# Fitting a nanobody to an SGF29 C-terminal domain-containing protein

A leucine projects from a loop of the target, an SGF29 C-terminal domain-containing protein from Ochrophyta, and meets the aromatic framework residues of a nanobody. The nanobody has 118 residues, numbered here sequentially and not by an antibody scheme. All structures and effects come from computation, and none from experiment.

Target sequence: MPLPPSPTPPPHLSAGDQVAIMLSPTSPTEWILAKVLSYNPDLQMYRIADEDPDLPNKTYNLPTPQVHLLNLAPHQIQKNDLIHAVYPDTTSFYSAKVICMRKVGGGNVVYVHFKDDQDEMGVTHEKPVLLKHVKKM

Starting nanobody: QVQLQESGGGLVQAGGSLRLSCAASGTTSNIYFVGWYRQAPGKERELVAGIFSDGSTVYADSVKSRFTISRDNAKNTVYLQMNSLKPEDTAVYYCAAVKNDPSWKGYWGQGTQVTVSS

The predicted pose of the binder on its target:
């Protein structure tokens, strides 16, 4: 039997684009940074590469609900917004609050307080994150 | 080869419920994912819900909390329980199976019509 016509592929995701992925549907708050390798429009599934340098060959086949675009514009982020952002030197997203945003070297940098990120003196320091590594909750 | 047969579609009033079935036959041993998809007239086909071989599930935002996917391994059948149906749920519903192999080719059923009247 002939298959019905496939939907048009999403135009905003290409091989190499960075995305947030939810590896476990039973742990829906756990997101990691990953890279699109390909998209199957008939199945609406992505083949995804893990960005962790310790797992250079790890790939996943994920349906679209587990893959989220990292495409926020500067006007979509305001002081005190609650967001998820990639913690510096990791590929994992964590809860954070927006402090401010500045344009640095041609890119947008969001300064945040990460949840549970107090030092031994109980002080939470601002951390810089790239806007392209921020997702809304 | 895998053959899929959907059933359980029909006409239902808004607010009602239906349960769709996707029965698999043939060489089913390495199916890693079964998804329910729907296509309304003039619209693109969309993934509605999926179930992985390990039992984990995913849902489109538009149906979250209203639809539930489940599986009966003894019958090689995947179900879609659709509650609180709305006219915008009207579509042809298809199931597709994906085998755990490099081609990740989809095996599709024929579809079953669901019509939700207001």

That leucine, target L43, lies against the binder's Y37, V98 and W108. Beside it, target D42 forms a salt bridge with binder R45. The binder's variable loops (CDRs) cover the neighbouring strands: Y32 and F33 of CDR1 reach target M45, N61 and P63, F52 of CDR2 rests on target P63, and W104 of CDR3 spreads from target N40 to N61.

Each trial makes replacements in the template, the best nanobody so far. Replaced positions always belong to the binder.

## The L43 loop and the adjoining strands

Trial 1. Grafting G to L at position 106 onto the template greatly loosens its predicted grip on the target. This CDR3 glycine only grazes target L43, and with leucine in its place the model finds no reliable pose. A bulky side chain may crowd the target loop, although there are no new contacts to confirm it.

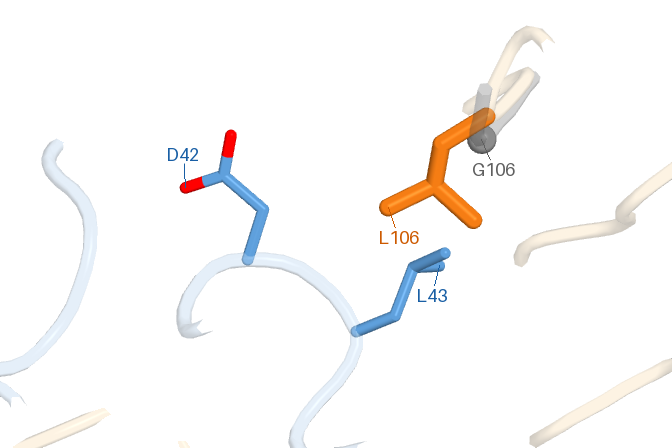
G to L at position 106, laid onto the template's pose, with the old residue in gray, the new side chain in orange and target D42 and L43 in blue. Dashes in these pictures mark polar contacts in a single prediction; the description keeps to bonds found in a majority of the models.

Trial 2. The variant with T to A at position 57, Y to L at position 59, A to I at position 96 and P to N at position 102 has a lower estimated affinity than the template. In CDR2, T57 and Y59 skim target P25 and P65 respectively. In CDR3, A96 skims target L43 and P102 has no lasting contact. The variant cannot be placed with confidence, and these light contacts do not reveal which replacement is responsible.

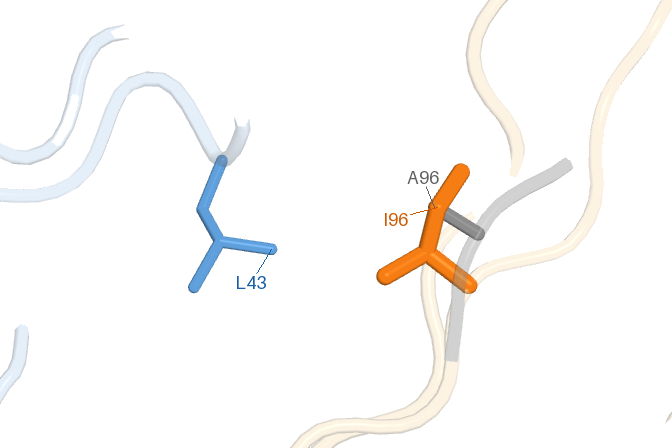
A to I at position 96, beside target L43.

Trial 3. With Y to R at position 32, the nanobody is predicted to associate with the target less readily than the template does. Y32 lies against target N61 and hydrogen bonds to its backbone, whereas the arginine variant has no dependable pose. Arginine can donate hydrogen bonds too, but its flexible, charged chain is probably a poor substitute for a flat ring.

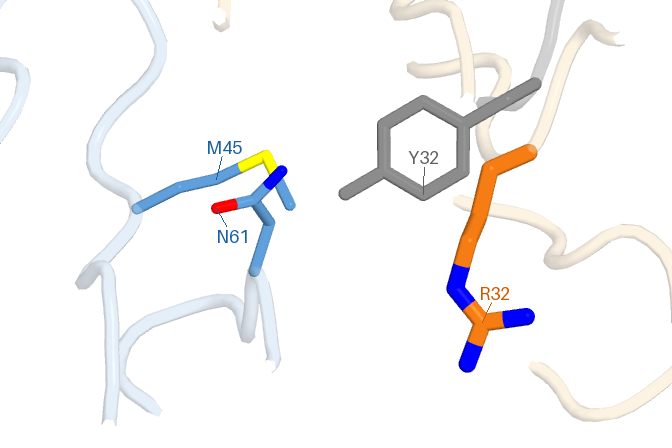
Y to R at position 32, with target M45 and N61.

Trial 4. In the presence of F to Y at position 33, V to F at position 98, W to L at position 104 and G to F at position 106, modelled binding appears sharply diminished. In the template, F33 covers target M45 and P63, V98 meets target L43, and W104 spans target N40, M45, Y46, R47 and N61. No convincing pose survives. The new phenylalanines might overfill the space around target L43, but no replacement is tested alone here.

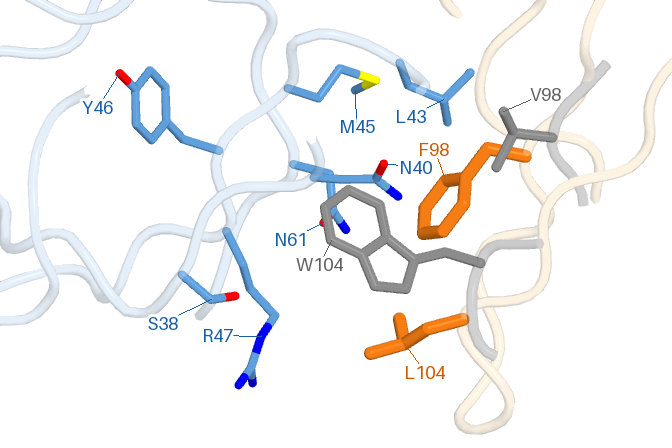
W to L at position 104 and V to F at position 98, with target residues including N40, L43, M45 and N61.

## The proline patch and the M45 face

Trial 5. One would expect the variant with F to T at position 52 to bind about as tightly as the template. The phenyl ring rests on target P63, while threonine makes no stable contact. Binder L47 also loses target P63, and binder V58 trades target P25 for P65. Meanwhile binder Y32 gains packing on target M45 and a hydrogen bond to N61, which may offset the losses. The template is kept.

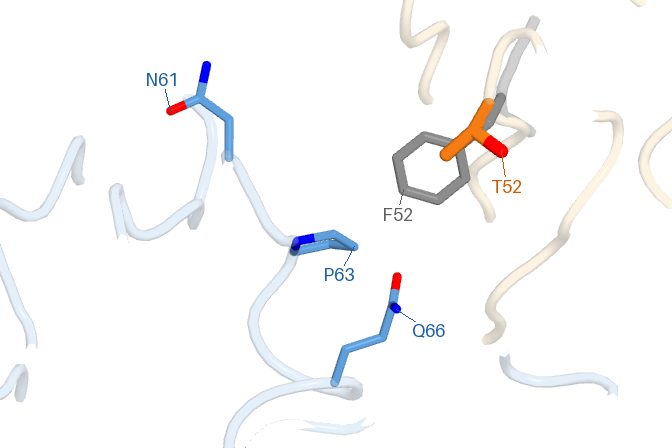
F to T at position 52, with target N61, P63 and Q66.

Trial 6. For the variant with Y to R at position 32 and W to V at position 104, the computed affinity declines steeply. Both original rings lean on target N61, and without them no trustworthy pose emerges. The drop exceeds that for the arginine alone, suggesting that valine adds a cost in this background, perhaps because it is too short to cover the surface around target M45.

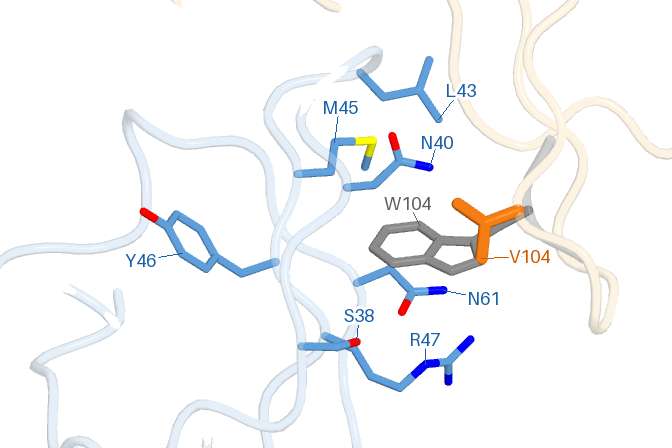
W to V at position 104, laid onto the template's pose near target N40, M45, R47 and N61.

Trial 7. Grafting F to T at position 52, S to G at position 56, Y to R at position 59 and G to R at position 106 onto the template loosens its modelled grip severely. F52 and S56 normally sit on target P63 and P25, while Y59 and G106 brush target P65 and L43. The variant's placement is unresolved. Since the threonine is tolerated alone, the cause likely involves the other replacements, which strip a side chain and bring long, charged ones near nonpolar target residues.

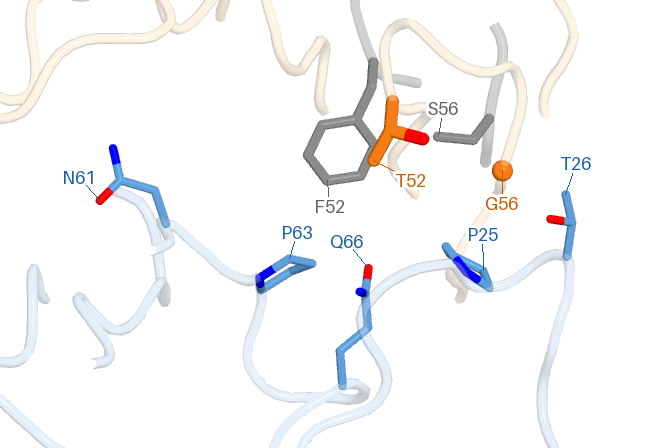
F to T at position 52 and S to G at position 56, with target P25, T26, N61, P63 and Q66.

Trial 8. With Y to T at position 32, Y to V at position 59, W to S at position 104 and G to F at position 106, affinity is estimated to be far lower than the template's. Small polar side chains replace the rings on target N61, the ring near target P65 goes, and bulk arrives beside target L43. Lost packing and crowding are both plausible, but the model offers no firm pose to distinguish them.

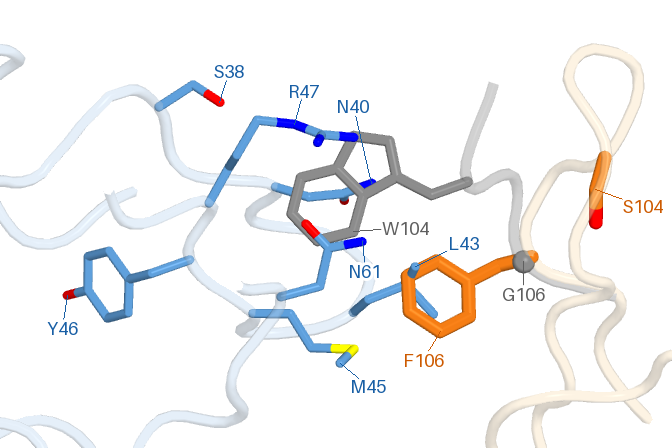
W to S at position 104 and G to F at position 106, laid onto the template's pose near target N40, L43, M45 and N61.

Trial 9. The variant with T to A at position 57 and W to L at position 104 is predicted to associate more readily than the template. L104 keeps the tryptophan's packing on target N40, M45, R47 and N61, gives up Y46, and adds a hydrogen bond from its own backbone to N40. A57 grazes target P25 just as threonine does, and binder L47 loses target P63. Leucine may let the backbone settle closer while still covering the methionine, though the replacements are not separated. Both enter the template, despite each having appeared in an unfavourable combination.

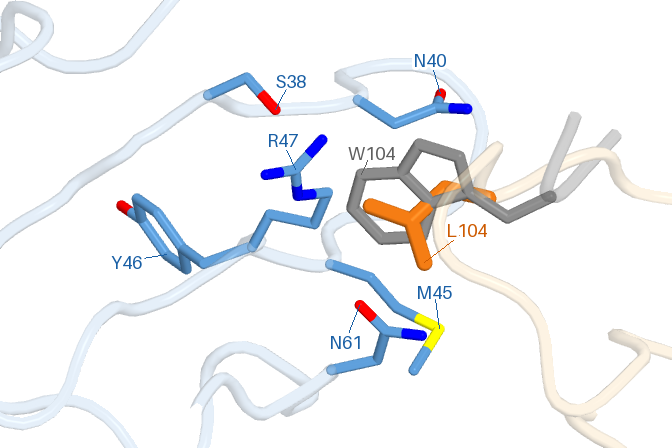
W to L at position 104, with target S38, N40, M45, Y46, R47 and N61.

Trial 10. In the presence of F to K at position 33, F to L at position 52, V to R at position 58 and G to T at position 106, predicted binding appears greatly diminished. In the template, F33, F52 and V58 together cover target M45, P25, P63, P65 and Q66, and G106 borders target L43. The variant has no credible pose. Burying charges against this largely nonpolar surface is a likely cost, though the other replacements may contribute.

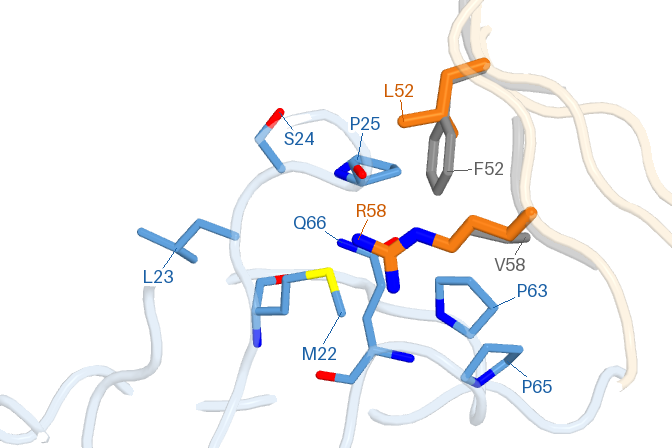
V to R at position 58 and F to L at position 52, laid onto the template's pose near target P25, P63, P65 and Q66.

## From N61 to Q66

Trial 11. With Y to R at position 32, now made in the updated template, one would expect weaker binding. Tyrosine's packing on target N61 and its hydrogen bond to that backbone both disappear, and arginine finds no steady partner. This agrees with trial 3 and supports the idea that the site prefers a ring.

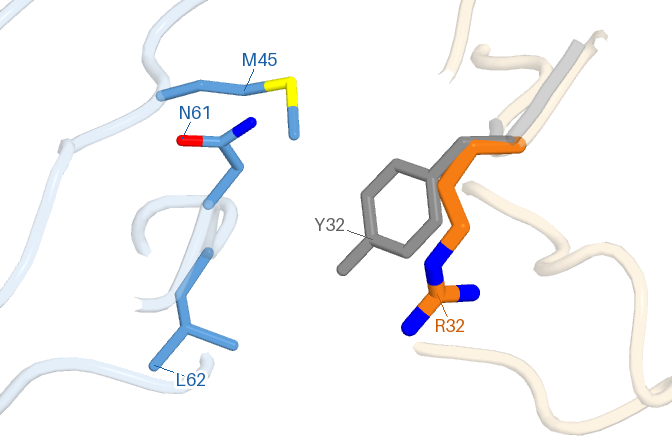
Y to R at position 32, with target M45, N61 and L62.

Trial 12. For the variant with Y to W at position 32, the predicted affinity improves. Tryptophan lacks the hydrogen bond to the target N61 backbone but lies against both N61 and M45. Elsewhere, binder R45 loses its bond to the target P4 backbone, and binder L104 loses its bond and packing with target N40. A gain despite these losses suggests that broad aromatic coverage matters more here than the tyrosine's hydroxyl. W32 joins the template.

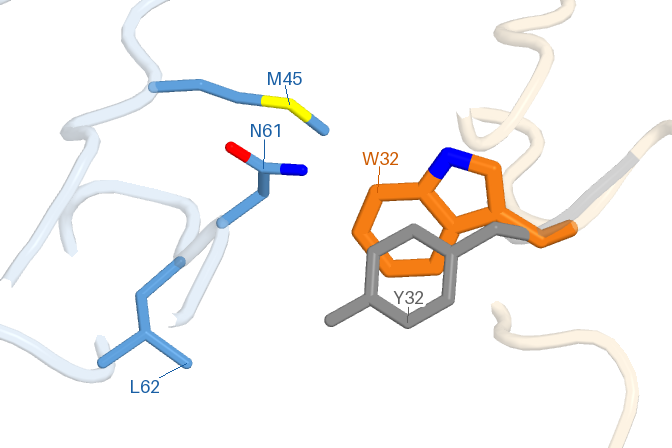
Y to W at position 32, with target M45, N61 and L62.

Trial 13. Grafting F to G at position 52 onto the template loosens its computed grip. The ring's contacts with target P25 and P63 vanish, although binder E44 gains a hydrogen bond to target T8 and binder V58 reaches target P63. Threonine also loses contact in trial 5, without a penalty, so contacts alone do not explain the result. Glycine may make CDR2 too flexible, or the changed template may depend more on the ring.

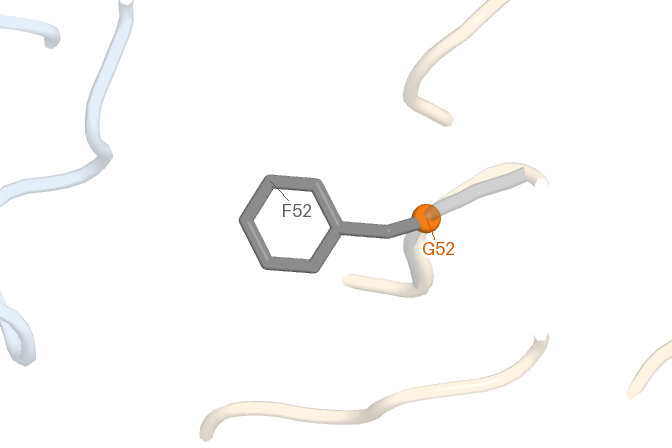
F to G at position 52, with the template laid onto the new pose and no target residue near enough to draw.

Trial 14. The variant with D to P at position 101 and P to D at position 102 has an estimated affinity close to the template's. Neither original CDR3 residue holds a contact. After the swap, the P101 backbone hydrogen bonds to target N61, D102 stays free, and the binder's L104 backbone regains target N40. Such bonds may do little more than replace bonds to water. The swap is not kept.

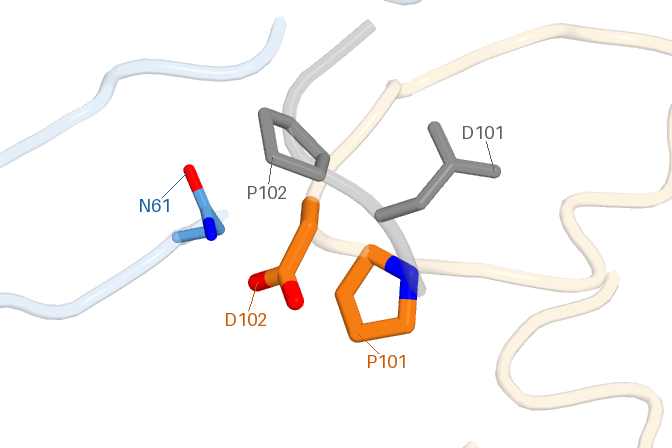
D to P at position 101 and P to D at position 102 near target N61, with the template laid onto the new pose.

Trial 15. With F to Y at position 52, K to L at position 99, P to D at position 102 and S to D at position 103, the nanobody is predicted to associate more readily than the template. Y52 keeps target P25 and exchanges P63 for Q66, where it both packs and hydrogen bonds, as suits a ring with a polar tip. The replaced CDR3 residues have no persistent contact before or after. However, the backbones of binder D101 and L104 now bond to target N61 and N40 respectively, and binder R45 bonds to the target D42 backbone. Tyrosine is the most direct explanation, but a reshaped CDR3 may share the credit. All four replacements are carried forward.

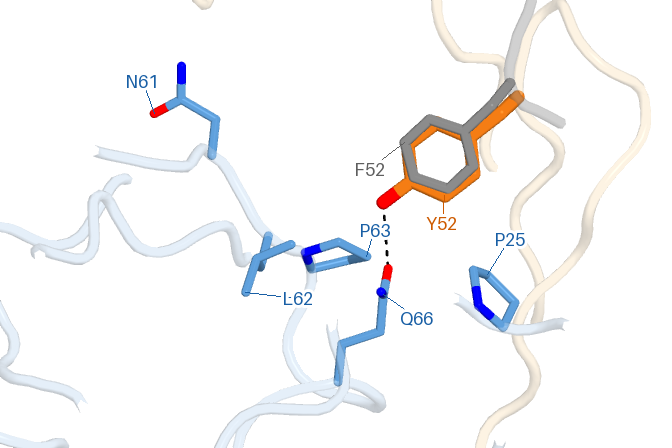
F to Y at position 52, with target P25, N61, L62, P63 and Q66.

## CDR3 beside D42 and L43

Trial 16. One would expect the variant with V to I at position 98 and D to P at position 101 to bind roughly as tightly as the template. Isoleucine retains valine's contact with target L43 and extends to M45. Proline preserves the backbone bond to target N61, which evidently needs no aspartate side chain. The added packing brings no clear benefit, so the template stands.

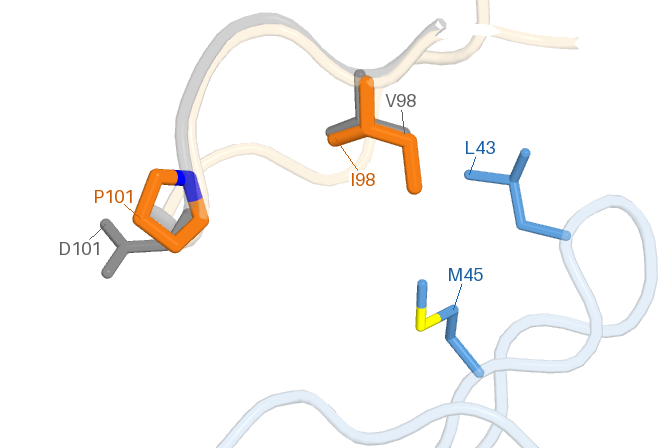
V to I at position 98 and D to P at position 101, with target L43 and M45.

Trial 17. For G to L at position 106 in the current template, the modelled affinity declines. Where glycine only brushes target L43, leucine presses on both D42 and L43. Its neighbours lose out: binder L104 gives up its bond to target N40 and its packing on M45, and binder W108 leaves target D42. The leucine seems to act as a wedge, consistent with the crowding suspected in trial 1.

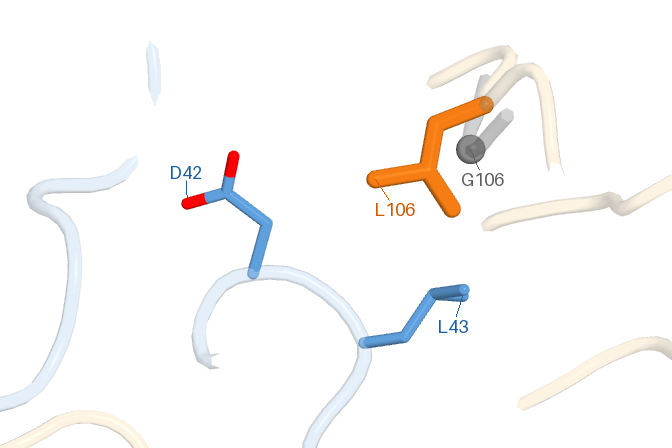
G to L at position 106, with target D42 and L43.

Trial 18. Grafting V to T at position 34, V to I at position 98, D to P at position 101 and G to A at position 106 onto the template leaves its predicted grip essentially unchanged. Position 34 in CDR1 has no regular target contact either way, and I98 and P101 behave as in trial 16. A106 rests on target L43, while binder L104 loses its bond to target N40 and binder W108 loses target D42. L104 does keep target M45, so alanine appears less disruptive than leucine. These replacements are not adopted.

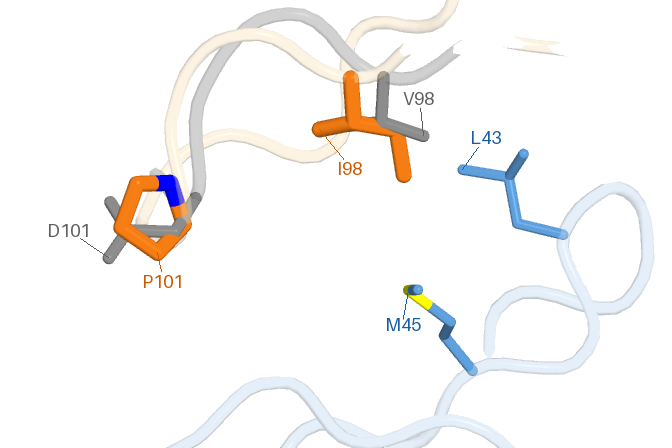
V to I at position 98 and D to P at position 101, beside target L43 and M45.

## The whole interface

The best design is the template from trial 15. It is predicted to bind far better than the starting nanobody, and its interface is modelled with confidence. Its new residues are W32, Y52, A57, L99, D102, D103 and L104.

Final nanobody: QVQLQESGGGLVQAGGSLRLSCAASGTTSNIWFVGWYRQAPGKERELVAGIYSDGSAVYADSVKSRFTISRDNAKNTVYLQMNSLKPEDTAVYYCAAVLNDDDLKGYWGQGTQVTVSS

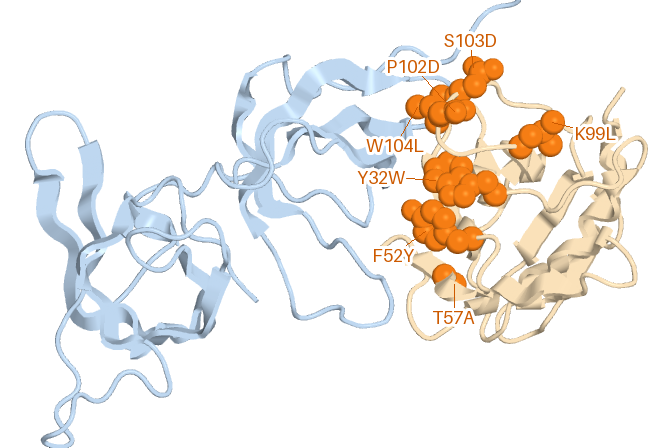
The final complex, with the target in pale blue, the binder in pale orange and the side chains that differ from the start as orange spheres.

The predictions favor a binder that holds the target's D42 and L43 loop largely with its framework. Binder Y37 and W108 pack around the leucine, R45 supplies the salt bridge, and the R45 and L47 backbones bond to target Q44. These framework residues are never varied, so their roles rest on the modelled contacts alone. Nearby in CDR3, valine or isoleucine serves at position 98.

Over target M45 and N61, the predictions favor a broad aromatic at binder position 32, where tryptophan is the only gain traced to a single replacement. It is accompanied by F33 and by leucine at position 104. At target P25, P65 and Q66, the favored design has tyrosine at position 52 and keeps the nonpolar V58.

The predictions argue against arginine at position 32, glycine at position 52 and, less directly, very short side chains at position 104 or positive charges facing the target's prolines. Position 106 is best left as glycine, or at most alanine, because a larger side chain there appears to gain its contacts at the expense of its neighbours.